# Reading an antibody interface with a Rieske domain-containing protein

The target, a Rieske domain-containing protein from the Terrabacteria group: MYMSVSRSTYRHRLSSEDVRKTRILITKDAWKLFPGPGERVALRIGARRFDAEIKSERCACVPPEHEHYHLICPALKGQSGFKNGALVVIAKDSDGGYRFVEERG

The starting antibody Fv: VH: EVQLVQSGAEVKKPGESLKISCKGSGYISMLDAIGWVRQMPGKGLEWMGMIYPFFGTTRYSPSFQGQVTISADKSITTAYLQWSSLKASDTAMYYCARADFSDSQGALDPWGQGTLVTVSS VL: DIVMTQTPLSSPVTLGQPASISCRSSQSLLDTFGDTNLSWLQQRPGQPPRLLIYKASNRASGVPDRFSGSGAGTDFTLKISRVEAEDVGVYYCMQSLQRPYTFGGGTKVEIK

Co-folded model of the target and the binder:
Amino acid sequence: MYMSVSRSTYRHRLSSEDVRKTRILITKDAWKLFPGPGERVALRIGARRFDAEIKSERCACVPPEHEHYHLICPALKGQSGFKNGALVVIAKDSDGGYRFVEERG
Amino acid sequence: EVQLVQSGAEVKKPGESLKISCKGSGYISMLDAIGWVRQMPGKGLEWMGMIYPFFGTTRYSPSFQGQVTISADKSITTAYLQWSSLKASDTAMYYCARADFSDSQGALDPWGQGTLVTVSS
Amino acid sequence: DIVMTQTPLSSPVTLGQPASISCRSSQSLLDTFGDTNLSWLQQRPGQPPRLLIYKASNRASGVPDRFSGSGAGTDFTLKISRVEAEDVGVYYCMQSLQRPYTFGGGTKVEIK
Repeated sequence: MYMSVSRSTYRHRLSSEDVRKTRILITKDAWKLFPGPGERVALRIGARRFDAEIKSERCACVPPEHEHYHLICPALKGQSGFKNGALVVIAKDSDGGYRFVEERG
Repeated sequence: EVQLVQSGAEVKKPGESLKISCKGSGYISMLDAIGWVRQMPGKGLEWMGMIYPFFGTTRYSPSFQGQVTISADKSITTAYLQWSSLKASDTAMYYCARADFSDSQGALDPWGQGTLVTVSS
Repeated sequence: DIVMTQTPLSSPVTLGQPASISCRSSQSLLDTFGDTNLSWLQQRPGQPPRLLIYKASNRASGVPDRFSGSGAGTDFTLKISRVEAEDVGVYYCMQSLQRPYTFGGGTKVEIK
């Protein structure tokens, strides 16, 4: 069932790679919560709005060739909740933007 | 190697409908967007819009919004460009091209071979 | 819409000599992630366009090193260091920073 008028969320435990590259992996089961690669969206962190972009990355390390899908937002660098192992939530707002929500580890 | 193969040339009369296709061969990512570009005889290139087949979302140039329909099949290997009622001014070459957002920030590569559409009475 | 202006409209070149094509955008093509969303396409007579350069200066796979792109912000240049017969065609710049994506008007390169 598609989500009604309520907000949709993606929960993800950050990896060292996410933090090092300042990006959030979006797992395949959540790809449709986000727009396609190259799309730009607003990401709210606290009271402020920042630019974010959806990017794909081709991976051939394990055949067959496949892709990883990331939310990229430079403003995440240095945010207190943006650490290896942190559980984060990305919530989709009704206006089509997104919010970054930290959860206590 | 990725290739885009388009449907063959079309000769139509004003008022007729038309649906042309762009089929990927080789590896086509579920996440790629397929764009459509018009080239009128002797003219430059015009971006018409694109579709993300997996997401089912389309993005149109304002100049073409409401003038054409861009779609894809459920297998996500084929994109379509469609008119409900052709005009003589639709006579042009139509290209599809893959938009790559993983490395090139939306550059168009590869391109299909083109579909020539001729609309005349 | 971002307007892309190419000059010259036509560039007749002696075989083996360089060619230089200019593209100007009505606003900066640098995105907030540090990438310049400008590409160059080549269209040989009777053929579909072919990607030459992406992100202003990166050559696409299989493109000879005589082609180079440069520029930043709003001003971009495509250079062919030594024009060969196979380089005849129309060259377009394209921006993919924002929709609708837009092309320059094209520059015809021909051998004189």

The site on the target includes helical Trp31 and Lys32, a loop from Phe34 to Pro37, and strands bearing Glu39, Arg40, Glu53, Lys55, Arg58, Glu67, Tyr69 and Ile72. Antibody residues are marked HC (heavy chain) or LC (light chain) and numbered sequentially along each chain; unmarked residues are the target's.

All structures and binding outcomes here are computed predictions, not laboratory measurements. Each round mutates the reference, meaning the best design so far.

## The target loop and its charged neighbours

Round 1. HC Phe55 rests against Trp31, Lys32, Pro35, Gly36 and Tyr69. What does HC Phe55→His do to the interaction?

Result: It greatly loosens the predicted interaction. No reliable bound arrangement emerges, perhaps because a smaller, more polar ring covers this patch poorly.

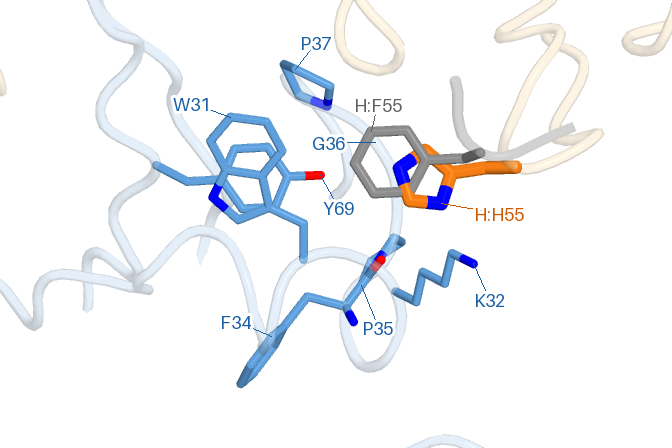
HC Phe55→His beside Trp31, Pro35 and Tyr69, with the old side chain gray, the new one orange and target residues blue. In every panel, a dashed line is a polar contact in that particular model; a bond that most other predictions lack is treated as absent in the text.

Round 2. LC Thr32 grazes Pro74, and LC Arg99 forms a salt bridge with Glu39. Which binds more tightly, the reference or a variant with LC Thr32→Ser and LC Arg99→His?

Result: The variant is predicted to, and both mutations carry forward. LC Ser32 brushes Glu53, LC His99 hydrogen-bonds to Glu39, and HC Arg59 gains packing against Glu39. That glutamate may not need a second arginine partner, but neither mutation can be credited alone.

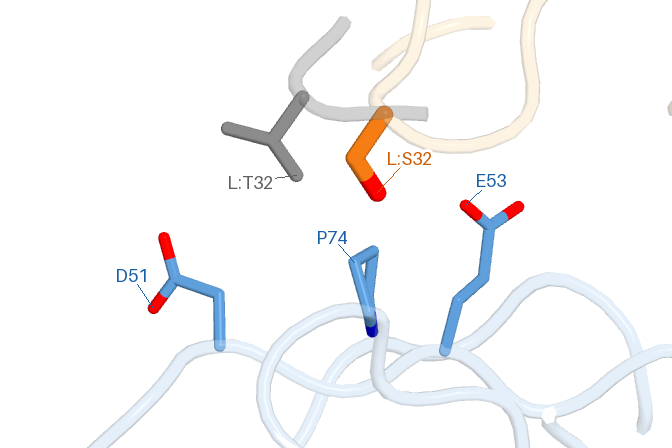
LC Thr32→Ser near Asp51, Glu53 and Pro74.

Round 3. HC Phe101 lies against Pro37 and Gly38, and LC Leu97 against Arg40. With HC Phe101→Trp and LC Leu97→Gln, is binding predicted to drop?

Result: Yes, it is predicted to drop. The tryptophan touches the same residues, while the glutamine makes a backbone hydrogen bond to Arg40. The larger ring finds no new partner, but the contacts do not explain the decline.

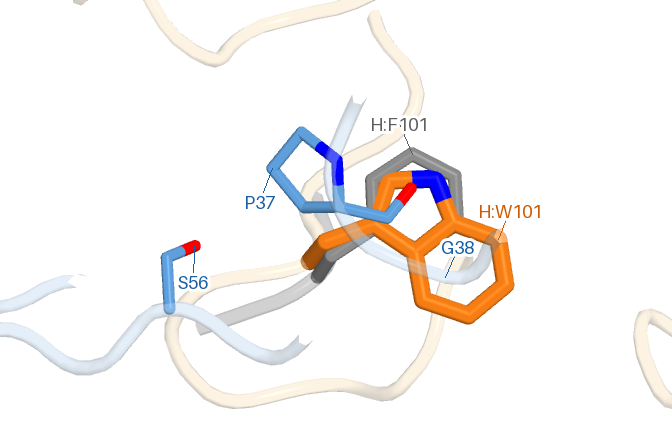
HC Phe101→Trp near Pro37, Gly38 and Ser56.

Round 4. HC Met30 touches Lys28, and HC Asp100 forms a salt bridge with Arg58. Would skipping HC Met30→Pro with HC Asp100→Asn mean missing a better binder?

Result: Yes, predicted binding improves, and both join the reference. The proline only grazes Trp31, and the asparagine hardly reaches Arg58, so contacts do not account for the gain. Proline might stiffen its loop helpfully, though the two effects cannot be separated.

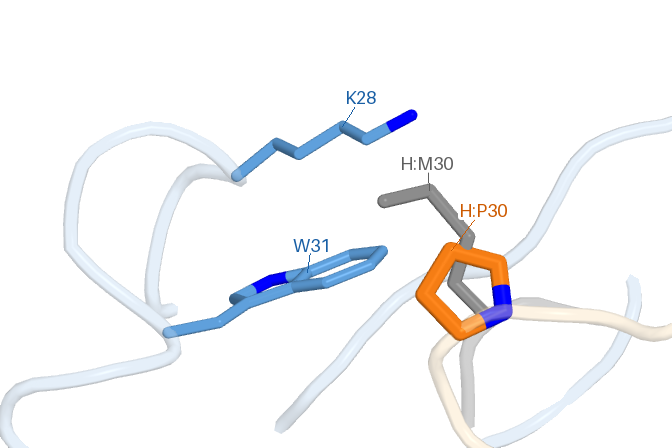
HC Met30→Pro near Lys28 and Trp31.

## Around Pro37 and Glu53

Round 5. HC Tyr52 covers Gly36, Pro37 and Glu39, hydrogen-bonding to Glu39 and the Pro37 backbone. LC Ser32 now hydrogen-bonds to Glu53. What do HC Tyr52→Thr and LC Ser32→Met do to the interaction?

Result: They loosen it sharply in the prediction, leaving no trustworthy pose. Threonine is probably too short to replace the tyrosine's ring and hydroxyl, although the methionine may contribute.

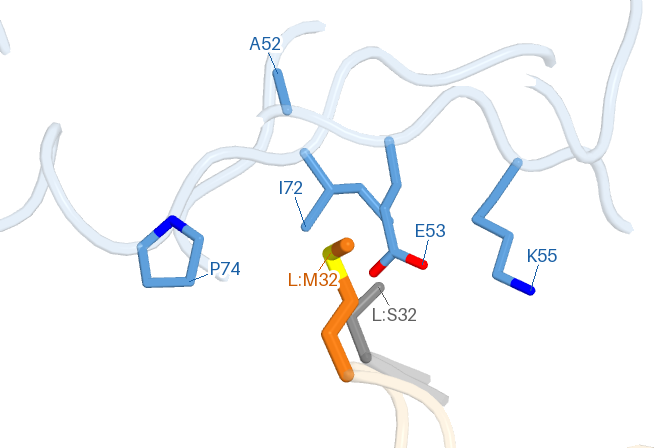
LC Ser32→Met, overlaid on the earlier design's pose, near Glu53, Ile72 and Pro74.

Round 6. HC Leu31 sits among Trp31, Pro37, Glu67 and Tyr69, while HC Tyr52 holds Gly36, Pro37 and Glu39. Which binds more tightly, the reference or a variant with HC Leu31→Asp and HC Tyr52→Leu?

Result: The reference, by a wide predicted margin. The variant cannot be placed with confidence. Aspartate would bring negative charge into a largely nonpolar spot near Glu67, and leucine lacks the tyrosine's hydroxyl; either could be responsible.

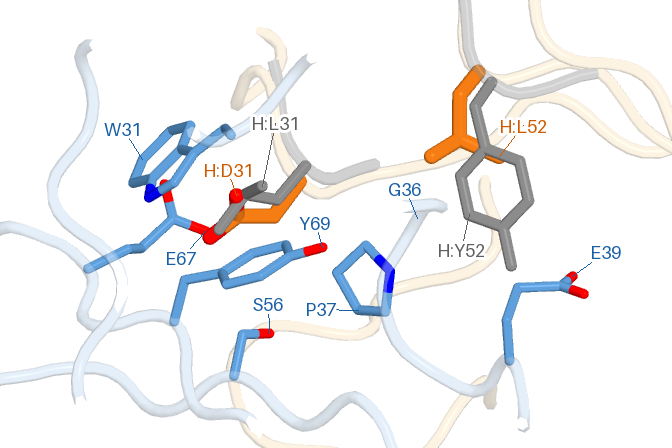
HC Leu31→Asp and HC Tyr52→Leu, overlaid on the earlier design's pose, near Trp31, Pro37, Glu39 and Glu67.

Round 7. LC Ser32 hydrogen-bonds to Glu53 through both backbone and side chain. If LC Ser32→Tyr is introduced, is binding predicted to drop?

Result: No, it is predicted to rise, and this variant becomes the reference. The tyrosine keeps the backbone bond and spreads across Asp51, Ala52, Glu53, Ile72 and Pro74. Its ring likely buries surface that serine cannot reach.

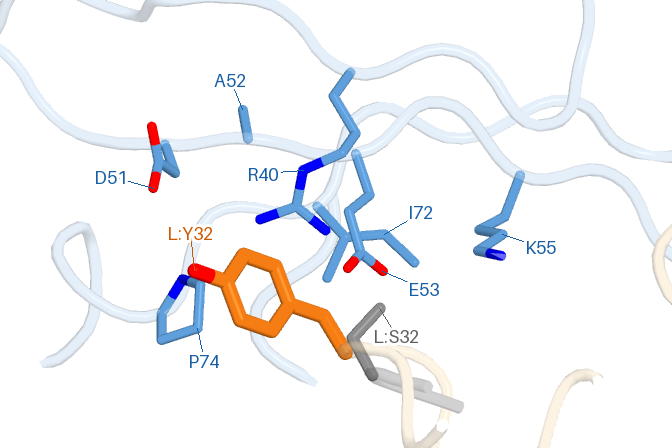
LC Ser32→Tyr with Asp51, Ala52, Glu53, Ile72 and Pro74.

## The surface around Trp31

Round 8. HC Phe55 contacts Trp31, Lys32, Tyr69 and the whole Phe34–Pro37 loop. Would leaving out HC Phe55→Tyr mean missing a better binder?

Result: No, predicted binding declines. The tyrosine hydrogen-bonds to Tyr69 but loses Phe34 and Pro37. Making room for the hydroxyl seems to cost more packing than the bond repays.

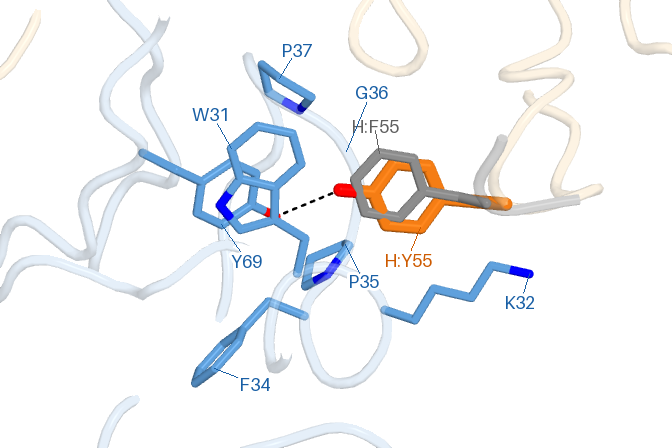
HC Phe55→Tyr with Trp31, Phe34, Pro37 and Tyr69.

Round 9. HC Phe54 leans on Trp31 and Lys32, and HC Asp103 lies against Arg58 in a salt bridge. What do HC Phe54→Glu and HC Asp103→Leu do to the interaction?

Result: The modelled interaction becomes far looser, with no dependable pose. One mutation removes aromatic packing and the other a charge pair, so both are plausible causes.

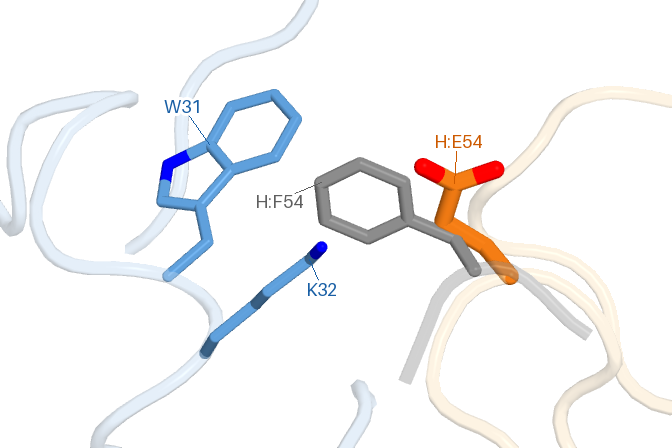
HC Phe54→Glu beside Trp31 and Lys32.

Round 10. HC Leu31 touches Trp31, Pro37, Glu67 and Tyr69, while LC Tyr32 spans Asp51–Glu53, Ile72 and Pro74. Does the reference or a variant with HC Leu31→Phe and LC Tyr32→Thr bind more tightly?

Result: The reference is predicted to bind far more tightly. The variant's placement is uncertain. Phenylalanine may crowd its site, and threonine probably gives up the tyrosine's broad coverage.

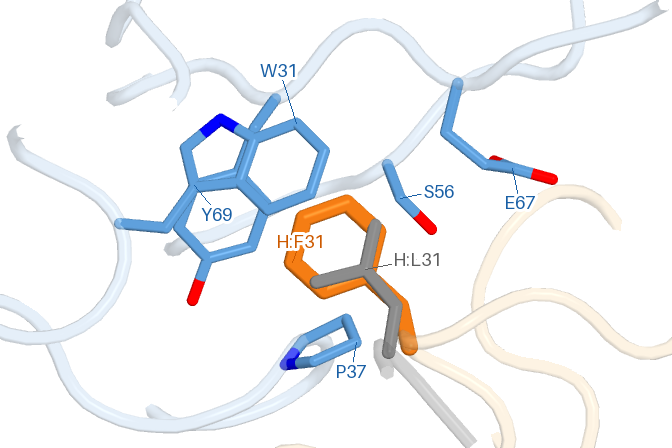
HC Leu31→Phe near Trp31, Pro37, Glu67 and Tyr69.

Round 11. Suppose HC Leu31→Phe comes alone, replacing the leucine among Trp31, Pro37, Glu67 and Tyr69. Is binding predicted to drop?

Result: Yes, the predicted drop is large. The ring keeps those neighbours and adds Ser56, and HC Thr57 gains contact with Pro35. However, HC Ser102 loses its backbone hydrogen bond to Ser56 and its packing against Glu57. The extra bulk may displace neighbouring parts of the interface.

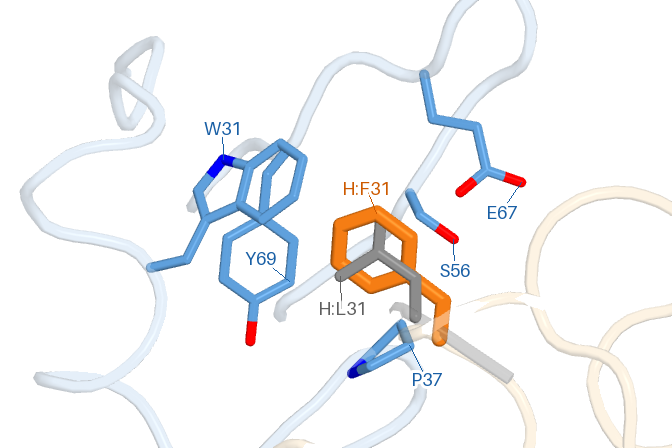
HC Leu31→Phe with Trp31, Ser56 and Tyr69.

Round 12. HC Leu31 occupies that same niche, while LC Leu97 now only skims Gly38 and Arg40. Would passing over HC Leu31→Phe with LC Leu97→His mean missing a better binder?

Result: No, predicted binding declines, though less steeply than in round 11. The heavy-chain contacts shift as before, but the histidine packs against and hydrogen-bonds to Arg40, and LC Asp35 gains a salt bridge with Lys55. The histidine appears to offset part of the phenylalanine's cost.

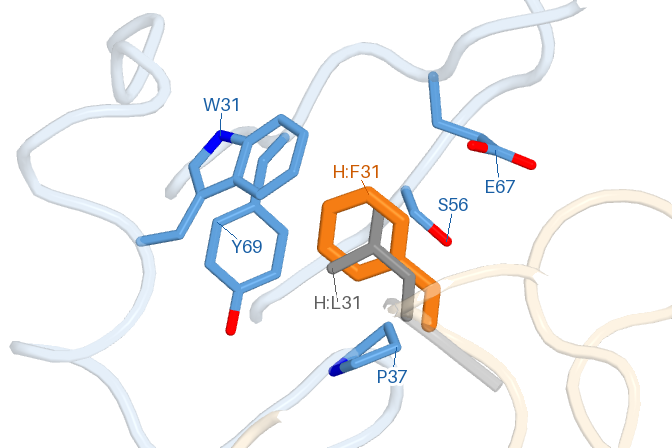
HC Leu31→Phe with Pro37, Ser56 and Glu67.

Round 13. HC Phe55 nestles against Trp31, Lys32, Tyr69 and the Phe34–Pro37 loop. What does HC Phe55→Arg do to the interaction?

Result: It greatly weakens the computed interaction. Arginine hydrogen-bonds to Tyr69 and the backbones of Trp31 and Phe34, but packs only against Pro35 and Gly36, and HC Phe54 loses Trp31. As with histidine and tyrosine, added polarity seems a poor exchange for a snug nonpolar ring.

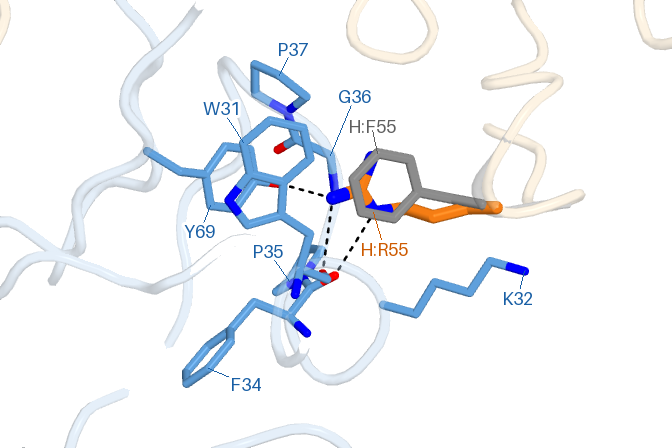
HC Phe55→Arg with Trp31, Phe34, Pro35, Gly36 and Tyr69.

## The strand bearing Lys55 and Arg58

Round 14. HC Asp103 pairs with the positive charge of Arg58. Which binds more tightly, the HC Asp103→Tyr variant or the reference?

Result: The reference, and the predicted gap is large. Tyrosine scarcely meets Arg58, HC Gln105 loses its hydrogen bond to Lys55, and LC Tyr32 loses Ile72. The missing salt bridge is the likeliest cause, which also fits the leucine in round 9.

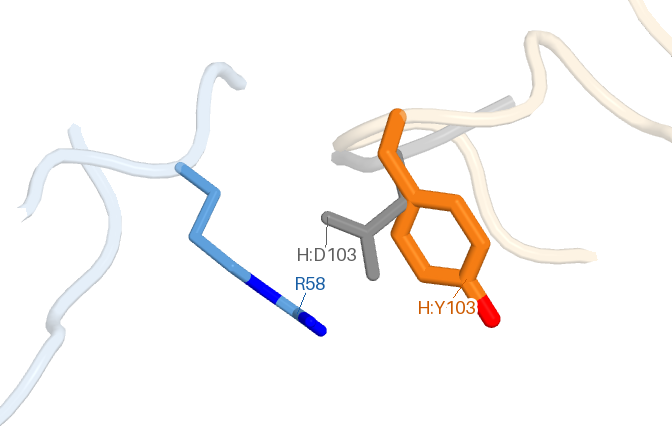
HC Asp103→Tyr beside Arg58.

Round 15. LC Asp31 forms a salt bridge with Lys55 but sits near the like-charged Glu53. With LC Asp31→Thr, is binding predicted to drop?

Result: No, it is predicted to stay about level, and the reference stands. Threonine just brushes Glu53. HC Gln105 and LC Tyr32 lose the same contacts as in round 14, and HC Ser102 loses a backbone bond to Arg58. Relief from repulsion may balance the lost attractions.

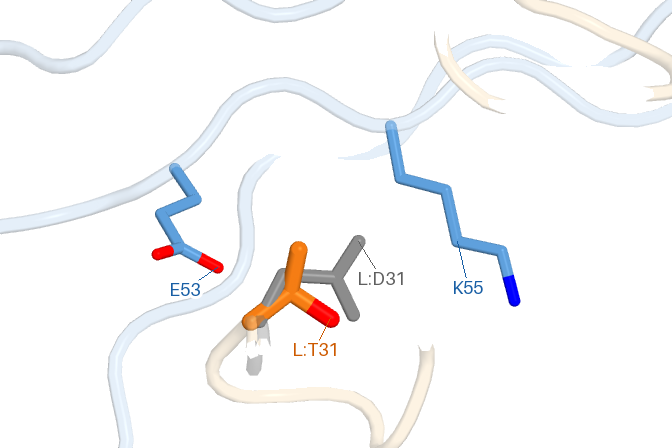
LC Asp31→Thr near Glu53 and Lys55.

## The whole interface

The best design overall comes from round 7: VH: EVQLVQSGAEVKKPGESLKISCKGSGYISPLDAIGWVRQMPGKGLEWMGMIYPFFGTTRYSPSFQGQVTISADKSITTAYLQWSSLKASDTAMYYCARANFSDSQGALDPWGQGTLVTVSS VL: DIVMTQTPLSSPVTLGQPASISCRSSQSLLDYFGDTNLSWLQQRPGQPPRLLIYKASNRASGVPDRFSGSGAGTDFTLKISRVEAEDVGVYYCMQSLQHPYTFGGGTKVEIK

It differs from the start by HC Met30→Pro, HC Asp100→Asn, LC Thr32→Tyr and LC Arg99→His, and is predicted to bind far better.

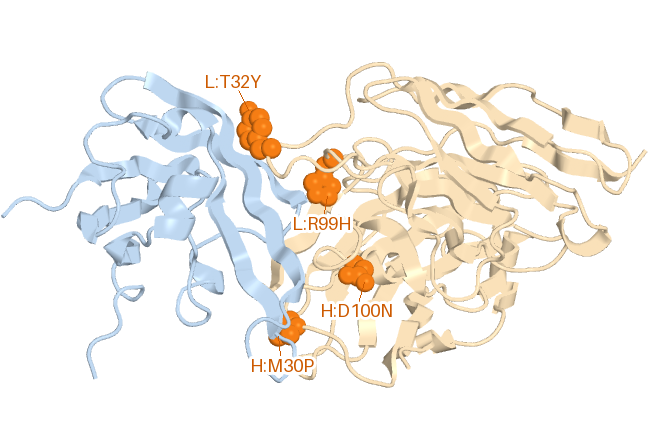
The final complex, with the target pale blue, the antibody pale orange and side chains that differ from the start as orange spheres.

The predictions favor closely fitted nonpolar side chains around Trp31, Pro37 and Tyr69: phenylalanine at HC 55 and leucine at HC 31. Along the strands, they favor an aspartate at HC 103 to pair with Arg58, and a broad tyrosine at LC 32 reaching from Asp51 to Pro74. HC Tyr52 and HC Phe54 also look worth keeping, although that evidence comes only from paired mutations. LC 31 accepts either aspartate or threonine.

They disfavor polar or charged replacements at HC 55, aromatic bulk and probably negative charge at HC 31, and loss of the acid at HC 103. Around Trp31, new hydrogen bonds are not expected to make up for disturbed packing.